Interviewer: The target is a DUF488 domain-containing protein from Pseudomonadota: MSKQLFTIGYEGLDPERLVGVLRSAGVAVLADVRAVANSRKRGFSKGALGTSLREAGLGYAHLRSLGTPKSGRQAARAGDAGLMRRIYCEEVLDTAAGIAALDELAALAEASPICLLCFERDPAGCHRRVLAERLAPRGFVVGDLYG

The starting minibinder is: QPLNVELVSEPEFADVQEDFVNFLLKKLGLGDKKDLLYAIAEAIIADSAPIFKGATAKDLREKFSKLYPEAYKTFSNEQIEEFIKLFKEFLKSQ

Backbone model:
């Protein structure tokens, strides 16, 4: 059977709406792939978000090593998705540490339905799209969720 | 210009926290506790205005320890006071 892999960006959502979307999709674990799991948006910093998910019966894992480095985030802010993608692949995914982190993420995704979390509503300019593309050949069907 | 802890966007907020944590790592070493430093840095940045008005490690612990119990169990008030002092230095270096 095909393995499900979801993605979501919390831009424009509150934590209650996020939980609703995850439950409706059948997500068991939110995999936070932010390099920095902090937010000016209340409820989306690691501590508060993890508490909200736990109270809703969902799992939470913060995979900092799969986050975009500062230079990649700056490229994304400048609208240069191609540069962001190149930086993320070269500095994260194609490193020995990145390969090991991808294997751990794949194992988590095989064990239960997971959803990758980052900020951007649109996955096209976000590293979560690149990460999902690396996982899809391992037998995952990718679904981008929206609030 | 006042201290620039105000971010224009969500991604820039992440940059400030990451830069501050890297500053702490350079000054203190604590690399094996990097995730815990992110938790303390979040509190310091979020509470920066009270900090410049005299808020202490005890004030931060009271406000934030339930969100990050491991970080506040690991670091003493004396260590958190040092992180506050280094935050003020970090902002001057920006």
């Amino acid at each position: 059977m095909s393995k499900q892999l979801f993605t979501i960006g919390y831009e424009g959502l509150d934590p209650e709406r996020l939980v609703g979307v995850l439950r409706s999709a059948g997500v068991a674990v939110l995999a936070d792939v932010r390099a920095v799991a902090n937010s000016r948006k209340r409820g989306f910093s690691k501590g508060a978000l993890g508490t909200s998910l736990r109270e809703a019966g969902l799992g939470y894992a913060h995979l900092r090593s799969l986050g975009t480095p500062k230079s990649g985030r700056q490229a994304a802010r400048a609208g240069d998705a191609g540069l962001m993608r190149r930086i993320y692949c070269e500095e994260v995914l194609d490193t020995a540490a990145g390969i090991a982190a991808l294997d751990e993420l794949a194992a988590l995704a095989e064990a239960s339905p997971i959803c990758l979390l980052c900020f951007e509503r649109d996955p096209a300019g976000c590293h979560r799209r690149v990460l999902a593309e690396r996982l899809a050949p391992r037998g995952f069907v990718v679904g981008d969720l929206y609030g | 210009q006042p201290l620039n802890v105000e971010l224009v966007s969500e991604p820039e907020f992440a940059d400030v926290q990451e830069d501050f944590v890297n500053f702490l790592l350079k000054k203190l070493g604590l690399g094996d506790k990097k995730d815990l430093l992110y938790a303390i840095a979040e509190a310091i940045i979020a509470d920066s205005a009270p900090i410049f008005k005299g808020a202490t490690a005890k004030d931060l612990r009271e406000k934030f320890s339930k969100l990050y119990p491991e970080a506040y169990k690991t670091f003493s008030n004396e260590q958190i006071e040092e992180f506050i002092k280094l935050f003020k230095e970090f902002l001057k270096s920006q």

Designer: All structures and outcomes here are computed predictions, with nothing measured in a lab.

Interviewer: If I introduce Glu12→Tyr and Asp35→Asn into the binder, does binding go down?

Designer: Yes, predicted binding drops sharply. Glu12, in the binder's first helix, rests against target Arg77, while Asp35, in its second, forms a salt bridge with target Arg64. The variant has no reliable placement on the target. Removing acids beside arginines may explain that, though neither substitution is isolated.

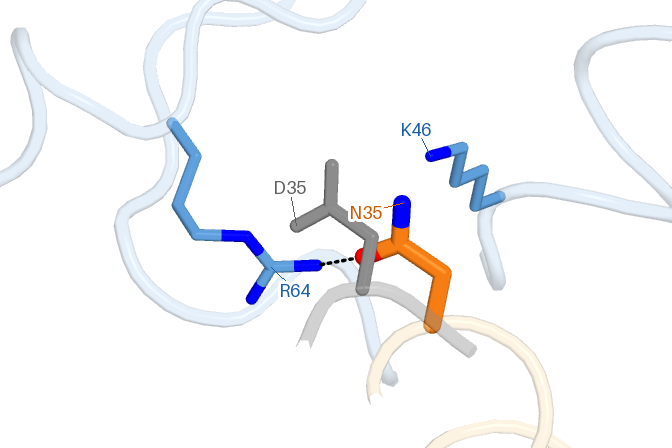
Asp35→Asn near target Lys46 and Arg64, with the old side chain gray, the new one orange and target residues blue. In every panel, a dashed line is a polar contact in that particular model; the description keeps to bonds found in a majority of the models.

Interviewer: Would Glu42→Phe tighten or loosen the grip?

Designer: Tighten it greatly, in the prediction, so this becomes the reference, the design that substitutions build on. In the second helix, Glu42 touches target Asn38 and hydrogen-bonds to Ser45. Phenylalanine gives up that bond and lies against target Asn38 and Ser39, which binder Phe13 leaves. Binder Gln17 and Tyr68 gain hydrogen bonds to Asn38. The broad ring probably fits this loop better.

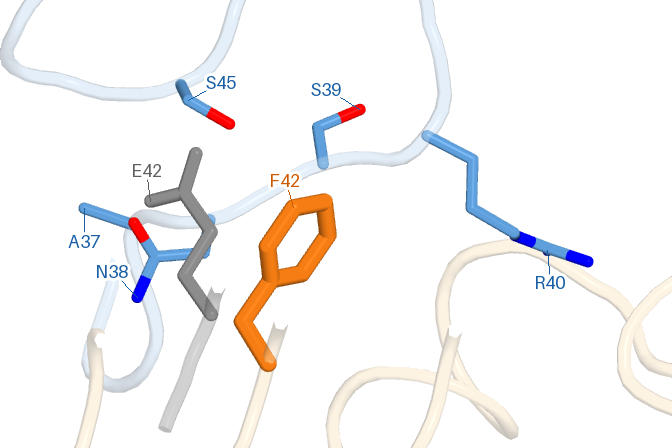
Glu42→Phe with target Asn38, Ser39 and Ser45.

Interviewer: Is Glu10→Arg with Leu67→Ala likely to gain or lose affinity?

Designer: It is predicted to lose a great deal. Glu10, in the first helix, hydrogen-bonds to target Tyr10 and Ser39, whereas Leu67, in the third, only grazes target Ala48. No convincing complex emerges. I suspect the arginine, which cannot accept those bonds, but both substitutions could contribute.

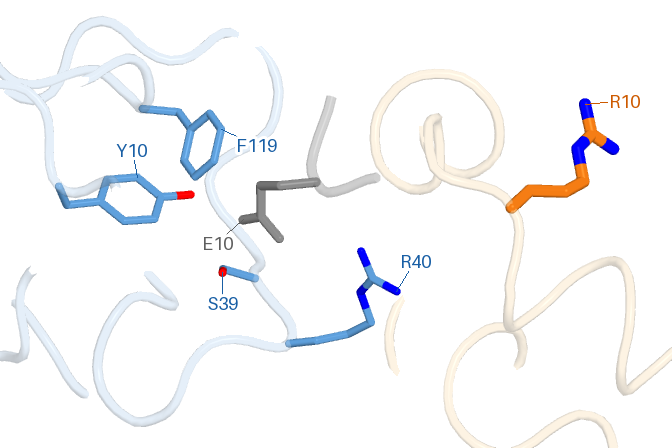
Glu10→Arg overlaid on the reference pose, with target Tyr10, Ser39, Arg40 and Phe119.

Interviewer: Is Glu18→Val likely to strengthen binding?

Designer: No, modelled binding is far weaker. From the first helix, Glu18 pairs with target Arg73 and hydrogen-bonds to the backbone of target Lys70. Valine can do neither and is less suited to helices, which may be why the binder's placement becomes uncertain.

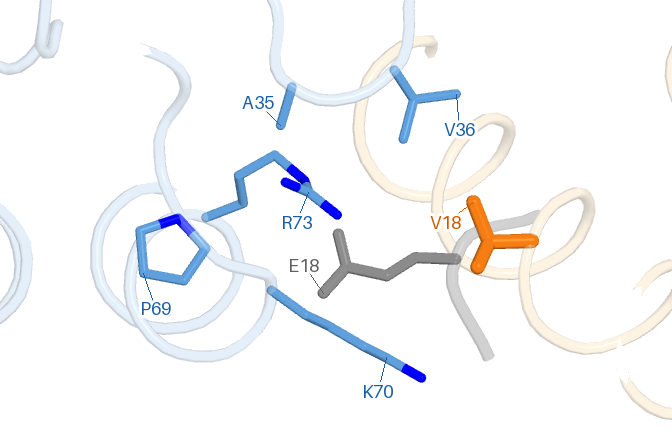
Glu18→Val with target Val36, Lys70 and Arg73.

Interviewer: How does Leu67→Val alone compare with the reference?

Designer: Its predicted affinity falls short. The faint contact with target Ala48 disappears, and neighbouring binder Tyr68 loses a hydrogen bond to target Ser45. Leucine may help position this region, but such small changes don't clearly explain the decline.

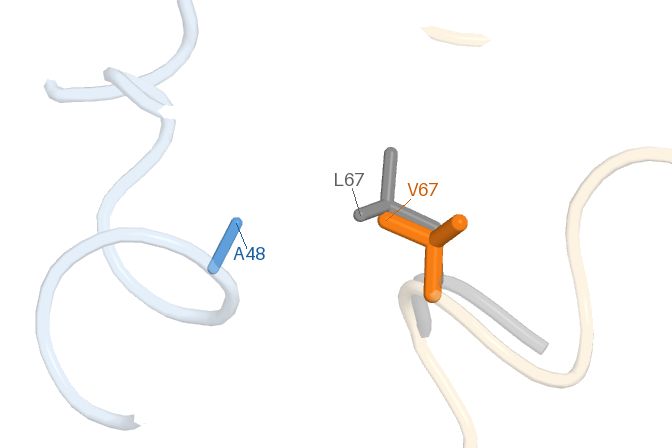
Leu67→Val beside target Ala48.

Interviewer: If I introduce Ser9→Glu, does binding go down?

Designer: No, predicted binding holds about steady, and the reference keeps serine. This loop residue has a backbone hydrogen bond to target Arg40, whereas glutamate merely brushes it, forming no salt bridge. Binder Tyr68 loses its bond to target Ser45 here too, suggesting that bond is dispensable.

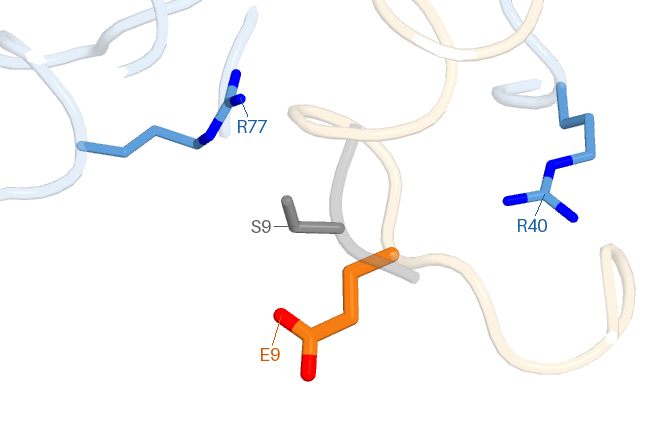
Ser9→Glu with target Arg40 and Arg77.

Interviewer: Would Asp19→Leu tighten or loosen the grip?

Designer: Loosen it severely, by the prediction. Asp19, in the first helix, lies against target Lys70 and forms a salt bridge with it. Leucine offers bulk without the charge, and no dependable bound arrangement remains.

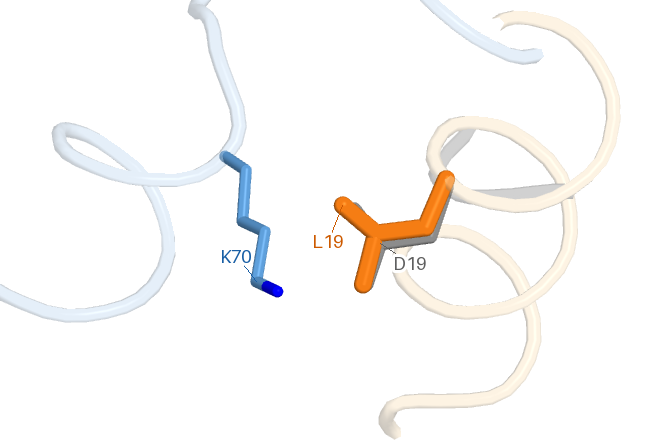
Asp19→Leu overlaid on the reference pose, beside target Lys70.

Interviewer: Assess whether Asp19→Gln is likely to gain or lose affinity.

Designer: A large loss is expected, again without a trustworthy pose. Glutamine can form hydrogen bonds but cannot replace the salt bridge to target Lys70, so polarity alone seems insufficient.

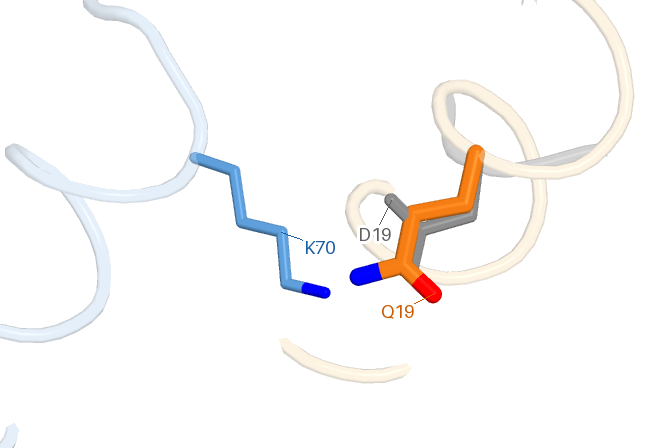
Asp19→Gln overlaid on the reference pose, beside target Lys70.

Interviewer: Is Phe42→Asn likely to strengthen binding?

Designer: No, computed binding weakens greatly. Asparagine hydrogen-bonds to target Asn38 but lacks the ring's contact with Ser39. Binder Val8 and Ser9 lose their backbone bonds to target Arg40, and binder Gln17 loses its bond to the Asn38 backbone. The ring apparently helps seat this whole target loop.

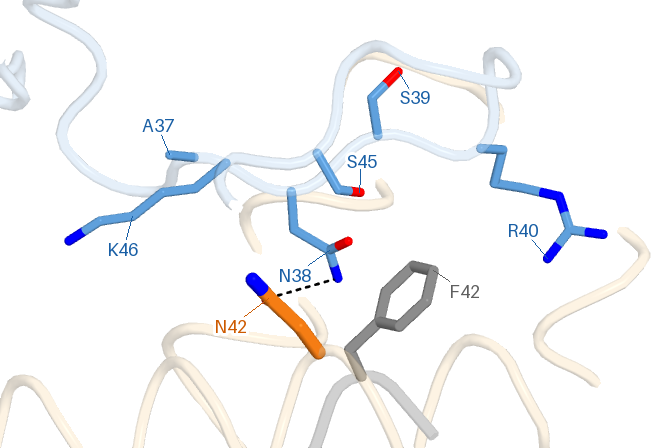
Phe42→Asn with target Asn38, Ser39 and Arg40.

Interviewer: How does Ala39→Asn compare with the reference?

Designer: It matches closely in predicted affinity and isn't carried forward. In the second helix, Ala39 scarcely reaches target Asn38, while asparagine hydrogen-bonds to it. That bond may only repay the cost of taking the amide out of water.

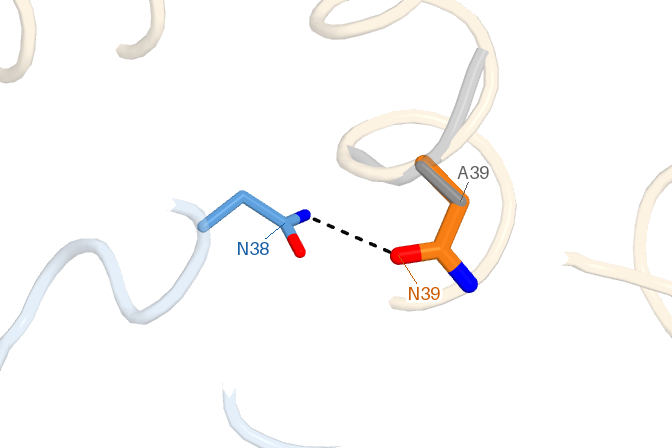
Ala39→Asn beside target Asn38.

Interviewer: If I introduce Val8→Met and Pro11→Gly, does binding go down?

Designer: No, predicted binding goes up, and both join the reference. Loop position 8 keeps its backbone bond to target Arg40. Position 11, in the first helix, keeps its own to target Arg77, but sheds proline's packing against Arg77 and Phe119. Binder Glu10 shifts its packing from target Ser39 to Tyr10. Glycine might let the backbone settle better, although this round cannot separate the two substitutions.

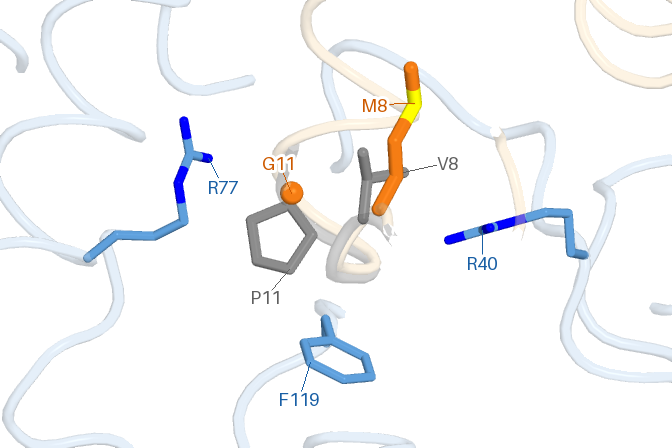
Pro11→Gly and Val8→Met with target Arg40, Arg77 and Phe119.

Interviewer: Would Met8→Gln with Gly11→Asp tighten or loosen the grip?

Designer: Loosen it, as modelled. Gln8 retains the backbone bond to target Arg40. Asp11 trades the backbone bond to target Arg77 for a salt bridge, but also sits near target Glu120. Repulsion could outweigh the new pairing, or losing methionine could matter.

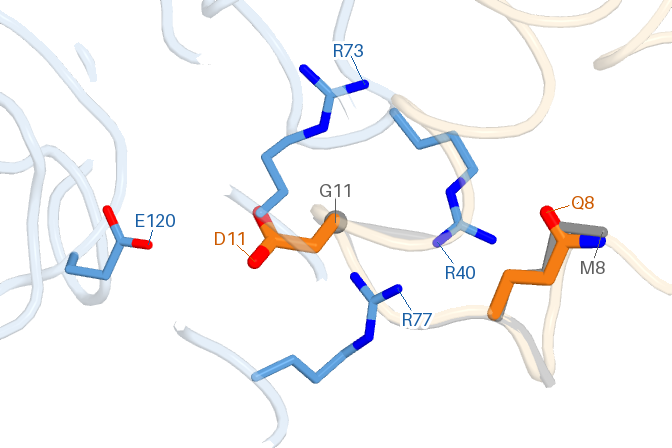
Gly11→Asp and Met8→Gln with target Arg40, Arg77 and Glu120.

Interviewer: Is Glu12→Ser with Asp19→Thr likely to gain or lose affinity?

Designer: It is predicted to lose heavily, leaving no credible pose. Glu12 by now only skims target Arg77, while Asp19 still pairs with target Lys70. Given the earlier rounds at position 19, losing that salt bridge is the likelier cause.

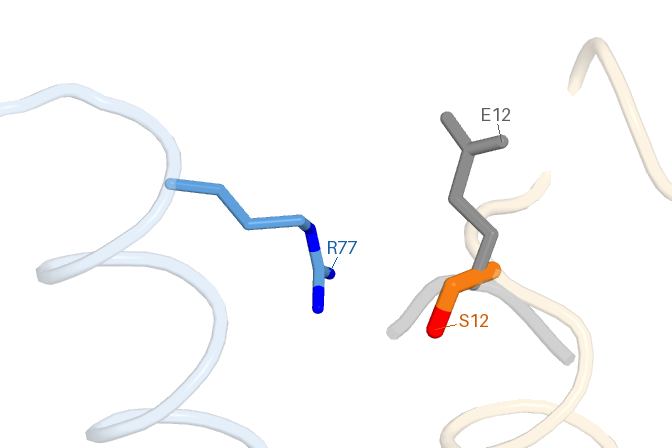
Glu12→Ser overlaid on the reference pose, beside target Arg77.

Interviewer: Is Tyr68→Phe likely to strengthen binding?

Designer: Yes, that is the prediction, and it becomes the reference. Without its hydroxyl, this loop residue loses hydrogen bonds to target Asn38 and Ser45, but the ring still rests on Asn38. Perhaps those bonds don't compensate for partly burying a polar group.

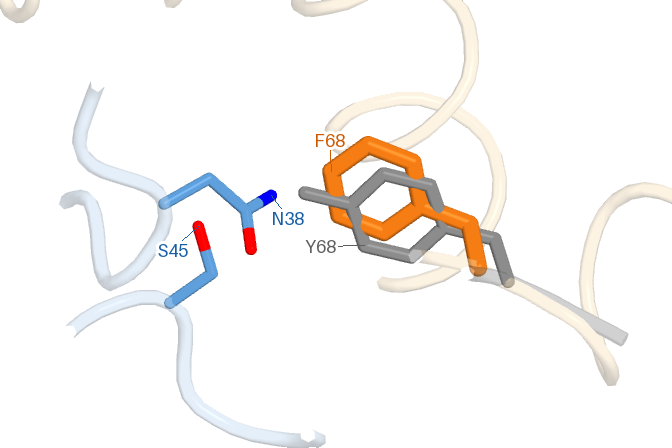
Tyr68→Phe with target Asn38 and Ser45.

Interviewer: How does Phe42→Gln compare with that reference?

Designer: It falls far short in predicted affinity. Phe42 now covers target Asn38, Ser39 and Arg40. Of those, glutamine keeps only Asn38, and it bonds to target Ser45 as the original glutamate does. Binder Phe68 also loses touch with Asn38. Every polar residue tried here fares much worse, which points to the ring's packing.

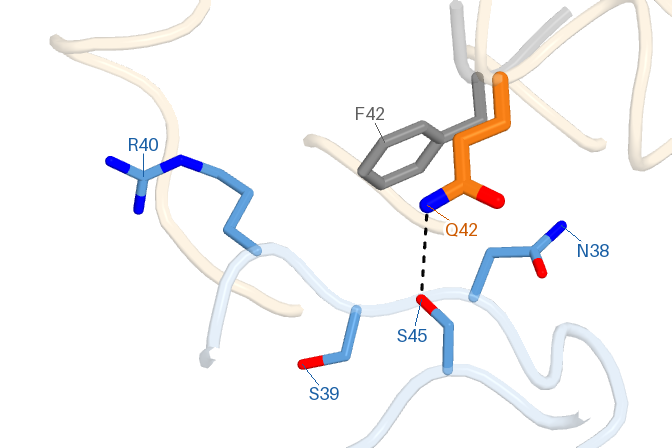
Phe42→Gln with target Asn38, Ser39, Arg40 and Ser45.

Interviewer: If I introduce Lys34→Leu and Ala43→Ser, does binding go down?

Designer: No, computed binding goes up, and both second-helix substitutions are kept. Lys34 hardly meets target Arg64, whereas leucine nestles against it and removes a like charge. Position 43 makes no lasting target contact either way. Leucine is a plausible explanation, but its effect isn't isolated.

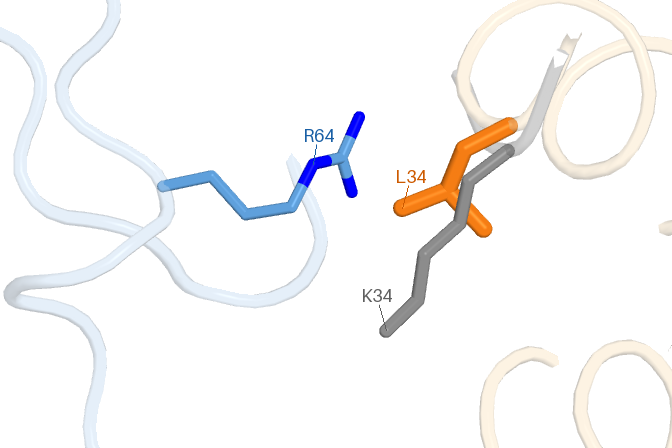
Lys34→Leu beside target Arg64.

Interviewer: Which design is best overall?

Designer: The one carrying Val8→Met, Pro11→Gly, Lys34→Leu, Glu42→Phe, Ala43→Ser and Tyr68→Phe. Its interface is confidently modelled, and its predicted binding is far better than the start's: QPLNVELMSEGEFADVQEDFVNFLLKKLGLGDKLDLLYAIAFSIIADSAPIFKGATAKDLREKFSKLFPEAYKTFSNEQIEEFIKLFKEFLKSQ

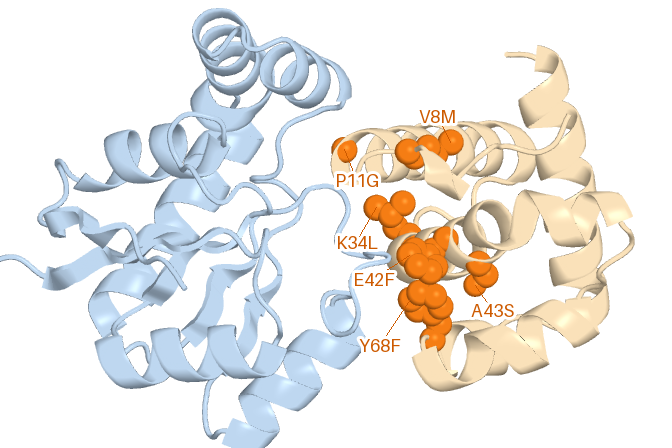
The final complex, with the target pale blue, the binder pale orange and side chains that differ from the start as orange spheres.

Interviewer: What does this target want from a binder?

Designer: The predictions favor acids facing its basic residues. Binder Glu18 against target Arg73 and binder Asp19 against target Lys70 have the clearest support. Binder Glu10, bonding to target Tyr10 and Ser39, and binder Asp35, pairing with target Lys46 and Arg64, also look important, though each is changed only alongside another residue. Binder Asp15 pairs with target Arg73 and Arg77 but is untested.

Against the target's Asn38 to Arg40 loop, they favor phenylalanine at binder positions 42 and 68, with backbone hydrogen bonds holding Arg40. Elsewhere in the binder, they favor Leu67, Met8 together with Gly11, and Leu34 together with Ser43.

They argue against removing the charge at 18 or 19, trading the ring at 42 for a polar side chain and, more tentatively, placing an acid at 11 near target Glu120.